# Shaping a minibinder against a bacterial methyltransferase

Target, a bacterial methyltransferase: MMLDRLRQGGYWLVRGKINLIDRAFTSCRIESFADLGAVWGVEGAYTFRALDKYPVKEAVLVDGRITPTVAARANSYPQLRVIEGNFGDQEIADKVGNVDALFLFDVLLHQVSPDWDTILDMYAKNVRCLLIYNQQWIGSTTTVRLLDLGEKHYFRNVPHSKLNKAYRDLFQKLDKKHPDHDKPWRDIPDIWQWGITDADLESKASELGFKLLYKEDCRGFGWLPNIQNRAFLFARQ

Starting binder: GDEYEEELDKLQKELKRLQRKKFKTQDKVFKIDKQNGGNLDKKDRAKVEKLLKEIDRLEEQIDAVMGKMMEVFDRMDED

The predicted pose of the binder on its target:
């Protein structure tokens, strides 16, 4: 509950994401981009800032929920398409099509069905640059499904609070069908799902033909010792 | 009430206070950035940088409060 509000209201201009966008536009020739999961907590701010600052010819904003504020603001940008949908659906990926850059800000750690690495498979062939800002896992050498840590260790490593009734009982209802999603509670997008390591993320990007051009250790969570915010710029050779 | 409940309530109130202050500070940054289309002159860059440092300070305070809440949860789990 509290941490969800922080993400909704408190993080829409994160220095690491601003630097990542600016680095990408100065280091790569970017005339188009897609911003996946662009609305939650930021109302499209990174999309609109890039459109205001750089001579972008085409942009795509994708989110499962487009707010009236975002819809209204998007009308001022004839080069911007707004897609309401799950970027994990192949139909949505097809609608996004080819763009020079893909923004993945705070989304890979949430992604199941398909998983975070499958998302990269779905989009990588259509883009030249990946801008990834993610809460990376430094608690082990390989990527983990955070729920597999068990209840005590899960809540020591994620920002979700047991004070929220939905999260306090989460581990007692993991296999139950969620009332608002067509999936069990263990697979909802509202919680942290993956502790992705830098090694696994970089290896996956390399397998897809990308070279790491820029990496920044960003401000972490002082009370989550196994989590590190990191910015990555990957580009095709 | 339960001693844990009272402690968590105090911490939750402090957390809400800090988050609200952080939101107001972030809104100031957003308005300056939006007004200038992301291209800030020297004066506005300095203003934004000062606000971003204040956001960093508030995040440190929020981290400290969250750490205290985690300590309370650990004590509850042991009881």
């Amino acid at each position: 509950m509290m941490l969800d509000r922080l993400r909704q209201g408190g993080y829409w201009l994160v220095r690491g994401k601003i630097n990542l966008i600016d680095r990408a536009f100065t280091s790569c020739r970017i005339e188009s981009f897609a911003d996946l999961g662009a609305v939650w907590g930021v109302e499209g701010a990174y999309t609109f800032r890039a459109l205001d600052k750089y001579p972008v010819k085409e942009a795509v904003l994708v989110d499962g929920r487009i707010t009236p504020t975002v819809a209204a603001r998007a009308n001022s940008y004839p080069q911007l398409r707004v897609i309401e949908g799950n970027f994990g659906d192949q139909e949505i990926a097809d609608k996004v099509g080819n763009v020079d850059a893909l923004f993945l800000f705070d989304v890979l750690l949430h992604q199941v069905s398909p998983d975070w690495d499958t998302i990269l498979d779905m989009y990588a062939k259509n883009v030249r640059c990946l801008l990834i800002y993610n809460q990376q896992w430094i608690g082990s050498t390989t990527t983990v499904r955070l729920l597999d840590l068990g209840e005590k260790h899960y809540f020591r490593n994620v920002p979700h609070s047991k004070l929220n009734k939905a999260y306090r009982d989460l581990f007692q209802k993991l296999d139950k069908k969620h009332p608002d999603h067509d999936k069990p509670w263990r697979d909802i997008p509202d919680i942290w799902q993956w502790g992705i390591t830098d090694a696994d993320l970089e290896s996956k990007a390399s397998e897809l033909g990308f070279k790491l051009l820029y990496k920044e250790d960003c401000r972490g969570f002082g009370w989550l010792p196994n989590i590190q915010n990191r910015a990555f710029l990957f580009a095709r050779q | 009430g339960d001693e844990y409940e009272e402690e968590l309530d105090k911490l939750q109130k402090e957390l809400k206070r800090l988050q609200r202050k952080k939101f107001k500070t972030q809104d100031k940054v957003f308005k300056i950035d939006k007004q200038n289309g992301g291209n800030l002159d020297k004066k506005d860059r300095a203003k934004v940088e000062k606000l971003l440092k204040e956001i960093d300070r508030l995040e440190e305070q929020i981290d400290a409060v969250m750490g205290k809440m985690m300590e309370v949860f650990d004590r509850m789990d042991e009881d």

All structures and outcomes here were predicted by a model, not measured, and real binding may differ.

## The binder's two helices

Round 1 put lysine in place of Leu15 and glutamine in place of Lys16 on the binder's first helix, and valine in place of Glu59 on its second. The starting design had no reliable placement on the target, so their contacts were unknown. The variant ranked lower, and it too lacked a dependable pose that could explain why.

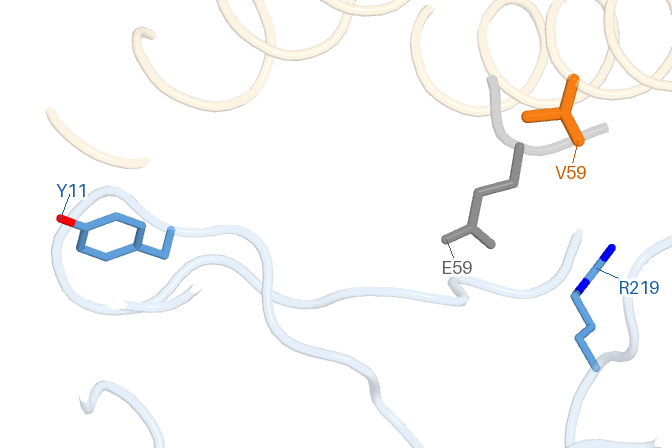
Valine in place of Glu59 with target Tyr11 and Arg219; close-ups show old side chains in gray, new ones in orange and target residues in blue. Each close-up shows one of several predicted models, with close polar atoms joined by dashes; only those that persist from model to model count as bonds in the text.

Round 2 tried histidine in place of Lys53 and arginine in place of Met70, both on the second helix and without known partners. This was a poorer predicted binder. Its position stayed uncertain, and the starting design remained the current lead.

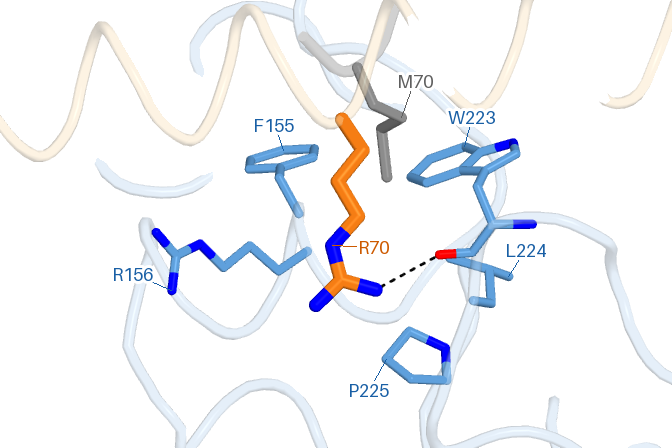
Arginine in place of Met70, with target Phe155, Arg156 and Trp223.

Round 3 brought leucine in place of Phe23, glutamine in place of Phe30 and tryptophan in place of Leu52, again at sites with no established contacts. The set was predicted to boost binding and became the current lead. A credible pose emerged: Leu23 lay against target Leu3, Gln30 against target Tyr11 and Trp12, and Trp52 against target Val14 and Arg15. Gln30 also hydrogen-bonded to the Tyr11 backbone, which a phenylalanine side chain cannot do. That bond and tryptophan's broad ring may both have helped, but their contributions could not be separated.

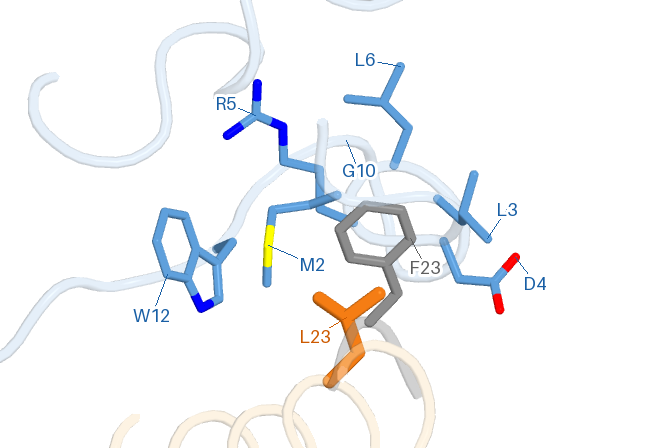
Leucine in place of Phe23, with target Leu3, Gly10 and Trp12.

## Target Arg219, Trp223 and the flanking contacts

Round 4 placed glutamate in place of Asp56 and asparagine in place of Glu60, where both old residues only grazed target Arg219. The pair ranked higher and was carried forward. Glu56 remained marginal, while Asn60 hydrogen-bonded to the arginine. A well-placed neutral amide may have served better than a poorly placed charge, though neither replacement was tested alone.

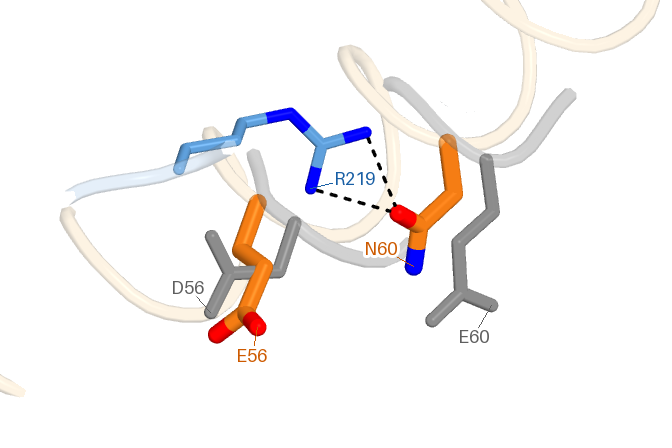
Glutamate in place of Asp56 and asparagine in place of Glu60, with target Arg219.

In round 5, glutamine stood in place of Met70, which had rested on target Trp223, and asparagine in place of Phe73, which had rested on target Lys162. The design ranked far lower and was dropped. No reliable pose survived, perhaps because two polar amides could not supply the lost nonpolar packing.

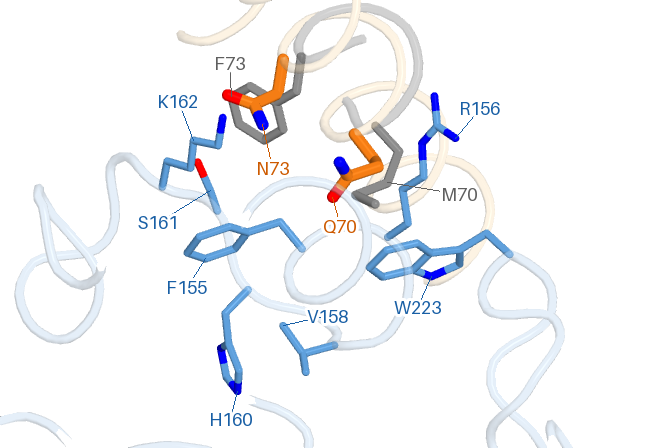
Glutamine in place of Met70 and asparagine in place of Phe73, with target Phe155, Lys162 and Trp223.

Round 6 tested isoleucine in place of Met66, another neighbor of target Trp223. This was predicted to diminish binding, so Met66 stayed. Ile66 touched Trp223 and target Leu6, and the backbone of binder Gly38 gained a hydrogen bond to target Lys53. The contacts did not explain the decline, although a branched side chain might fit less easily than flexible methionine.

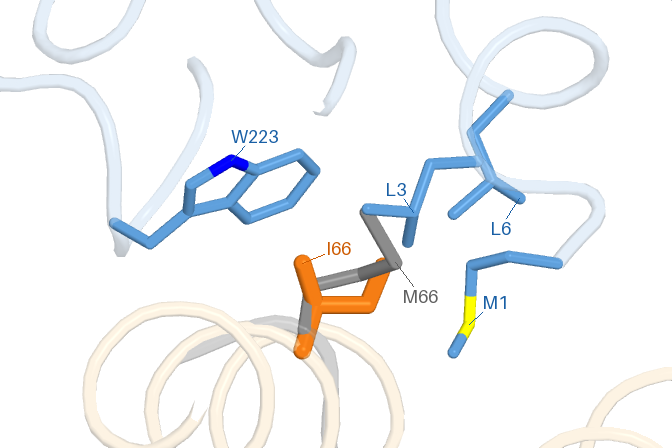
Isoleucine in place of Met66, with target Leu3, Leu6 and Trp223.

Round 7 combined tryptophan in place of Leu15, valine in place of Lys22 and glutamine in place of Met70. The old residues had, respectively, brushed target Leu6 and leaned on target Trp12 and Trp223. The ranking hardly moved, and the current lead stood. Trp15 reached target Leu3 and Leu6, and Val22 and Gln70 kept their partners, while binder Gln30 stopped packing against target Tyr11. Since Gln70 was tolerated here, suspicion for round 5 shifted toward Asn73 or the pairing.

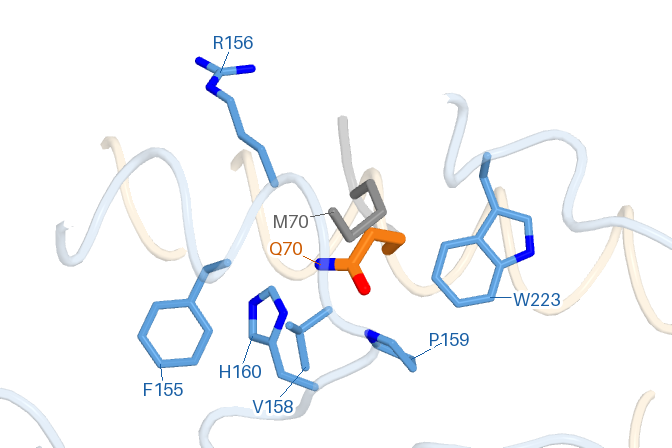
Glutamine in place of Met70, with target Phe155, Arg156 and Trp223.

For round 8, valine went in place of Leu15, leucine in place of Glu49 and histidine in place of Asp77. Leu15 had skimmed target Leu6, and the acids had formed salt bridges with target Arg15 and Lys162, respectively. The result was a much poorer predicted binder and was discarded. Its placement became uncertain, plausibly because both charge pairs were removed.

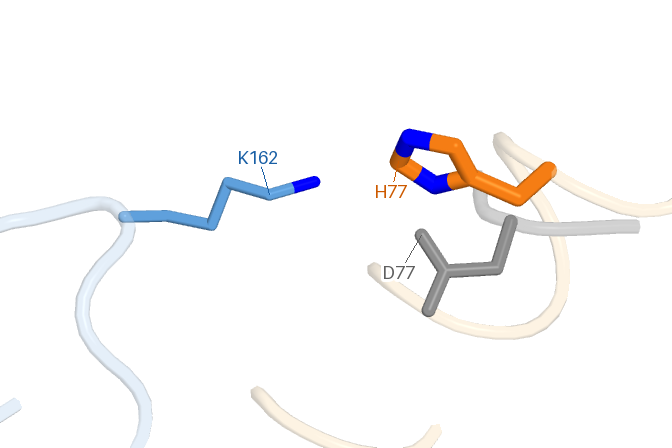
Histidine in place of Asp77 with target Lys162, the variant overlaid on the earlier design's pose.

## The target's Trp12 loop and the contacts of the second helix

Round 9 used asparagine in place of Gln26, a first-helix residue that packed against target Trp12 and hydrogen-bonded to the backbone of target Leu13. It ranked far higher and became the current lead. Asn26 kept both interactions. Binder Gln19 now met Trp12, and binder Leu23 took over from Gln30 in packing against target Tyr11. Asparagine offers the same amide on a chain one carbon shorter, which probably let the helix settle more snugly against the loop.

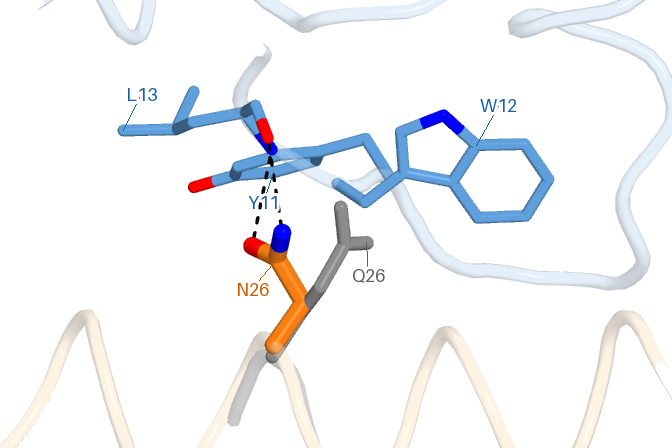
Asparagine in place of Gln26, with target Tyr11, Trp12 and Leu13.

Round 10 introduced tyrosine in place of Glu49, tryptophan in place of Met66 and tyrosine in place of Asp77. Glu49 had paired with target Arg15, Met66 had contacted target Leu3 and Trp223, and Asp77 had just reached target Lys162. These were predicted to diminish binding sharply and were not kept. The binder shifted: Trp66 spread onto target Pro159, His160 and Leu163, and Tyr77 hydrogen-bonded to Lys162, but Tyr49 found no stable partner. Binder Gln19, Leu23 and Gln30 lost contacts along the Trp12 loop, suggesting that added bulk, the missing salt bridge or both had unseated the first helix.

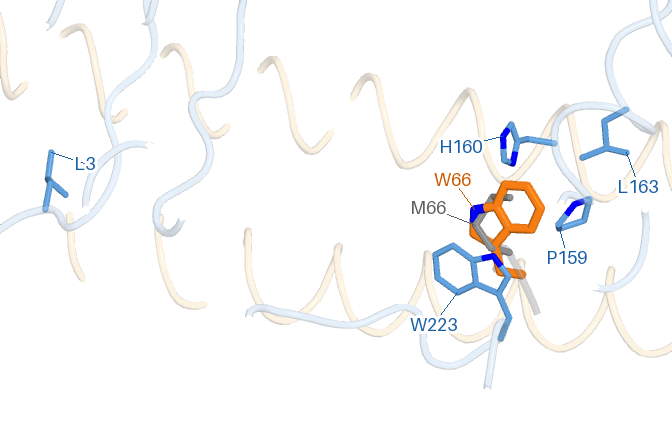
Tryptophan in place of Met66, with target Pro159, His160, Leu163 and Trp223.

Round 11 had valine in place of Gln12, glutamine in place of Glu59 and tyrosine in place of Gly67. Binder Gln12 had lacked a steady partner, Glu59 had salt-bridged to target Arg219, and Gly67 had grazed target Trp223. The design ranked level with the current lead, which was retained. Val12 stayed unengaged, Tyr67 lay against Trp223, and Gln59 still packed on Arg219. Binder Glu56 took over the salt bridge, probably compensating for the lost charge.

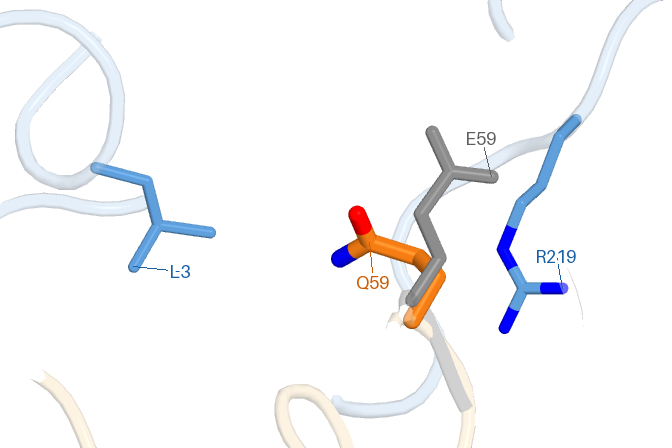
Glutamine in place of Glu59, with target Leu3 and Arg219.

Round 12 set isoleucine in place of Asn26, the partner of target Trp12 and Leu13, and lysine in place of Met66, the partner of target Leu3 and Trp223. A far poorer predicted binder resulted and was set aside. Ile26 touched Leu13 but lost the backbone hydrogen bond and the Trp12 contact, while Lys66 kept only Trp223. Removing a polar anchor or putting charge into a nonpolar patch could each have been responsible.

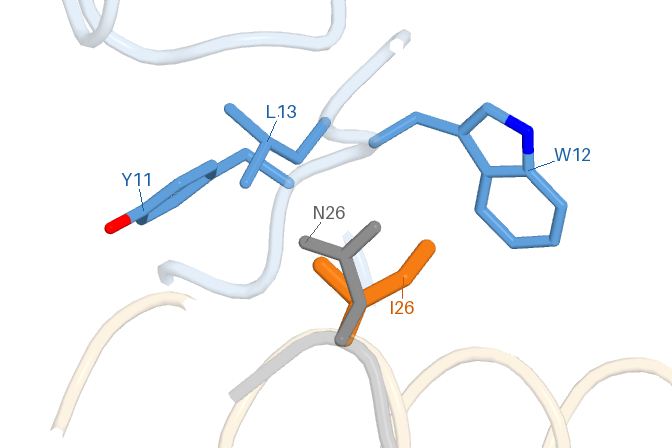
Isoleucine in place of Asn26, with target Tyr11, Trp12 and Leu13.

Round 13 repeated glutamine in place of Glu59 and tyrosine in place of Gly67, beside target Arg219 and Trp223, and added alanine in place of Glu71, which had no steady contact. Predicted binding was essentially unchanged, as was the current lead. Ala71 found no partner, Tyr67 met Trp223, and binder Glu56 again paired with Arg219, apparently standing in for Glu59.

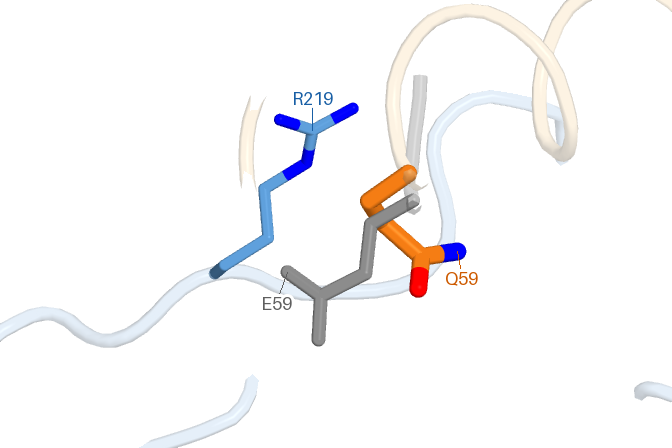
Glutamine in place of Glu59, with target Arg219.

## Around binder position 19

Round 14 tried methionine in place of Gln19, which lay against target Trp12. It ranked about the same and was not adopted. Met19 kept that contact and reached target Leu3, so extra nonpolar contact here seemed to add little.

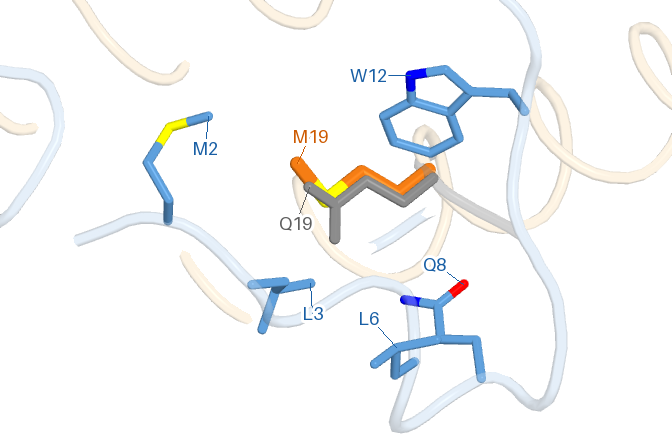
Methionine in place of Gln19, with target Leu3, Leu6 and Trp12.

Round 15 put phenylalanine in place of both Gln19 and Lys22, neighbors of target Trp12, and leucine in place of Glu59, the partner of target Arg219. This was a comparable predicted binder, and the current lead held. Both rings met Trp12, but binder Leu23 lost target Gly10 and Tyr11, possibly offsetting any gain. Leu59 hydrogen-bonded to Arg219 through its backbone, and binder Glu56 supplied the salt bridge.

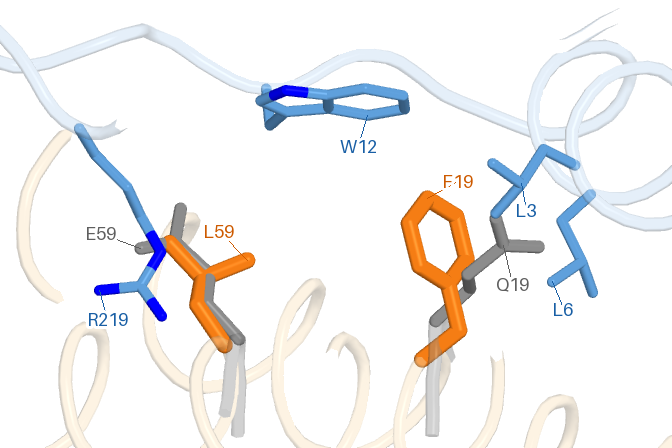
Phenylalanine in place of Gln19 and leucine in place of Glu59, with target Leu6, Trp12 and Arg219.

In round 16, asparagine came in place of Gln19, leucine in place of Glu59 and valine in place of Asp74. Gln19 had touched target Trp12, and the acids had paired with target Arg219 and Arg156, respectively. The combination ranked much lower and was dropped. Asn19 lost steady contact, Val74 scarcely reached Arg156, and binder Phe73 moved from target Leu163 to His160. Leu59 had been tolerated before, making the shortened residue 19 and the lost Arg156 salt bridge likelier causes.

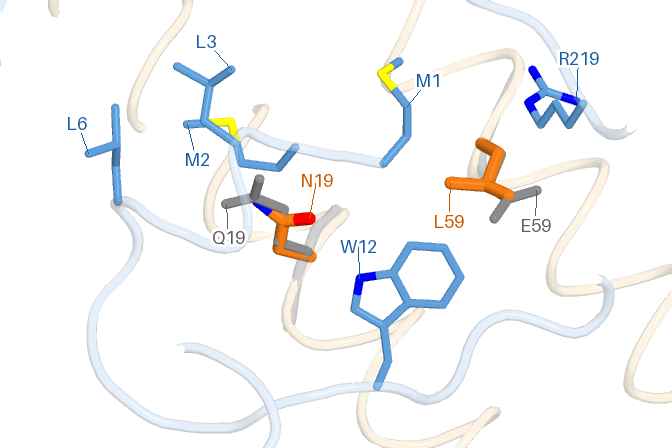
Leucine in place of Glu59 and asparagine in place of Gln19, with target Trp12 and Arg219.

Round 17 paired methionine in place of Gln19, beside target Trp12, with histidine in place of Phe73, which rested on target Leu163. The ranking showed no clear change, so neither was kept. Met19 added target Leu3 and Leu6, while His73 held Leu163 and hydrogen-bonded to target Ser161. A polar ring apparently could substitute for a nonpolar one.

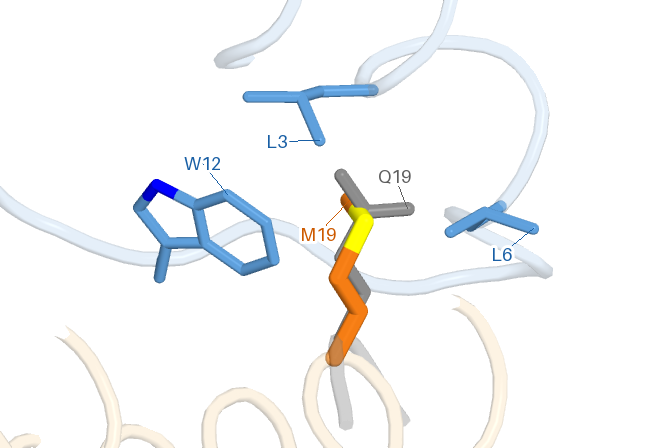
Methionine in place of Gln19, with target Leu3, Leu6 and Trp12.

## The whole interface

The best design came from round 9, ranked far higher than the start and had a confidently predicted interface. It carried Leu23, Asn26, Gln30, Trp52, Glu56 and Asn60.

Final binder: GDEYEEELDKLQKELKRLQRKKLKTNDKVQKIDKQNGGNLDKKDRAKVEKLWKEIERLENQIDAVMGKMMEVFDRMDED

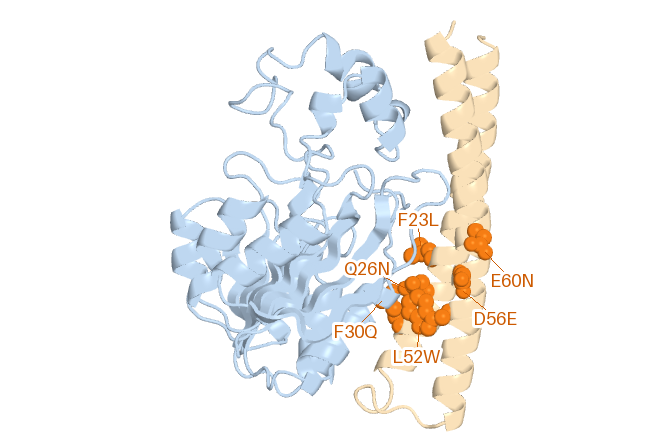
The final complex, with the target pale blue, the binder pale orange and side chains that differ from the start as orange spheres.

On the binder's first helix, the predictions favored a short amide at position 26, bonded to the backbone of target Leu13. Leu23 and Gln30 packed along the same loop, and Gln19 and Lys22 met target Trp12, though nonpolar residues also served at 19 and 22.

On the second helix, they favored methionine at 66 against target Trp223, supported by Met70, with a ring at 73 near target Leu163 and Trp52 against target Arg15 and Ile18. Target arginines were matched by binder acids: Asp33 with Arg49, Glu49 with Arg15, Asp74 with Arg156, and Glu59 and Asp63 with Arg219, which also hydrogen-bonded to Asn60. Glu59 appeared dispensable when Glu56 could step in.

The predictions argued against isoleucine at 66. With less certainty, because the replacements came in groups, they also disfavored tryptophan or lysine there, losing the amide at 26, asparagine at 19 or 73, and removing the acids at 49, 74 or 77. Extra contacts alone were not enough to raise predicted binding.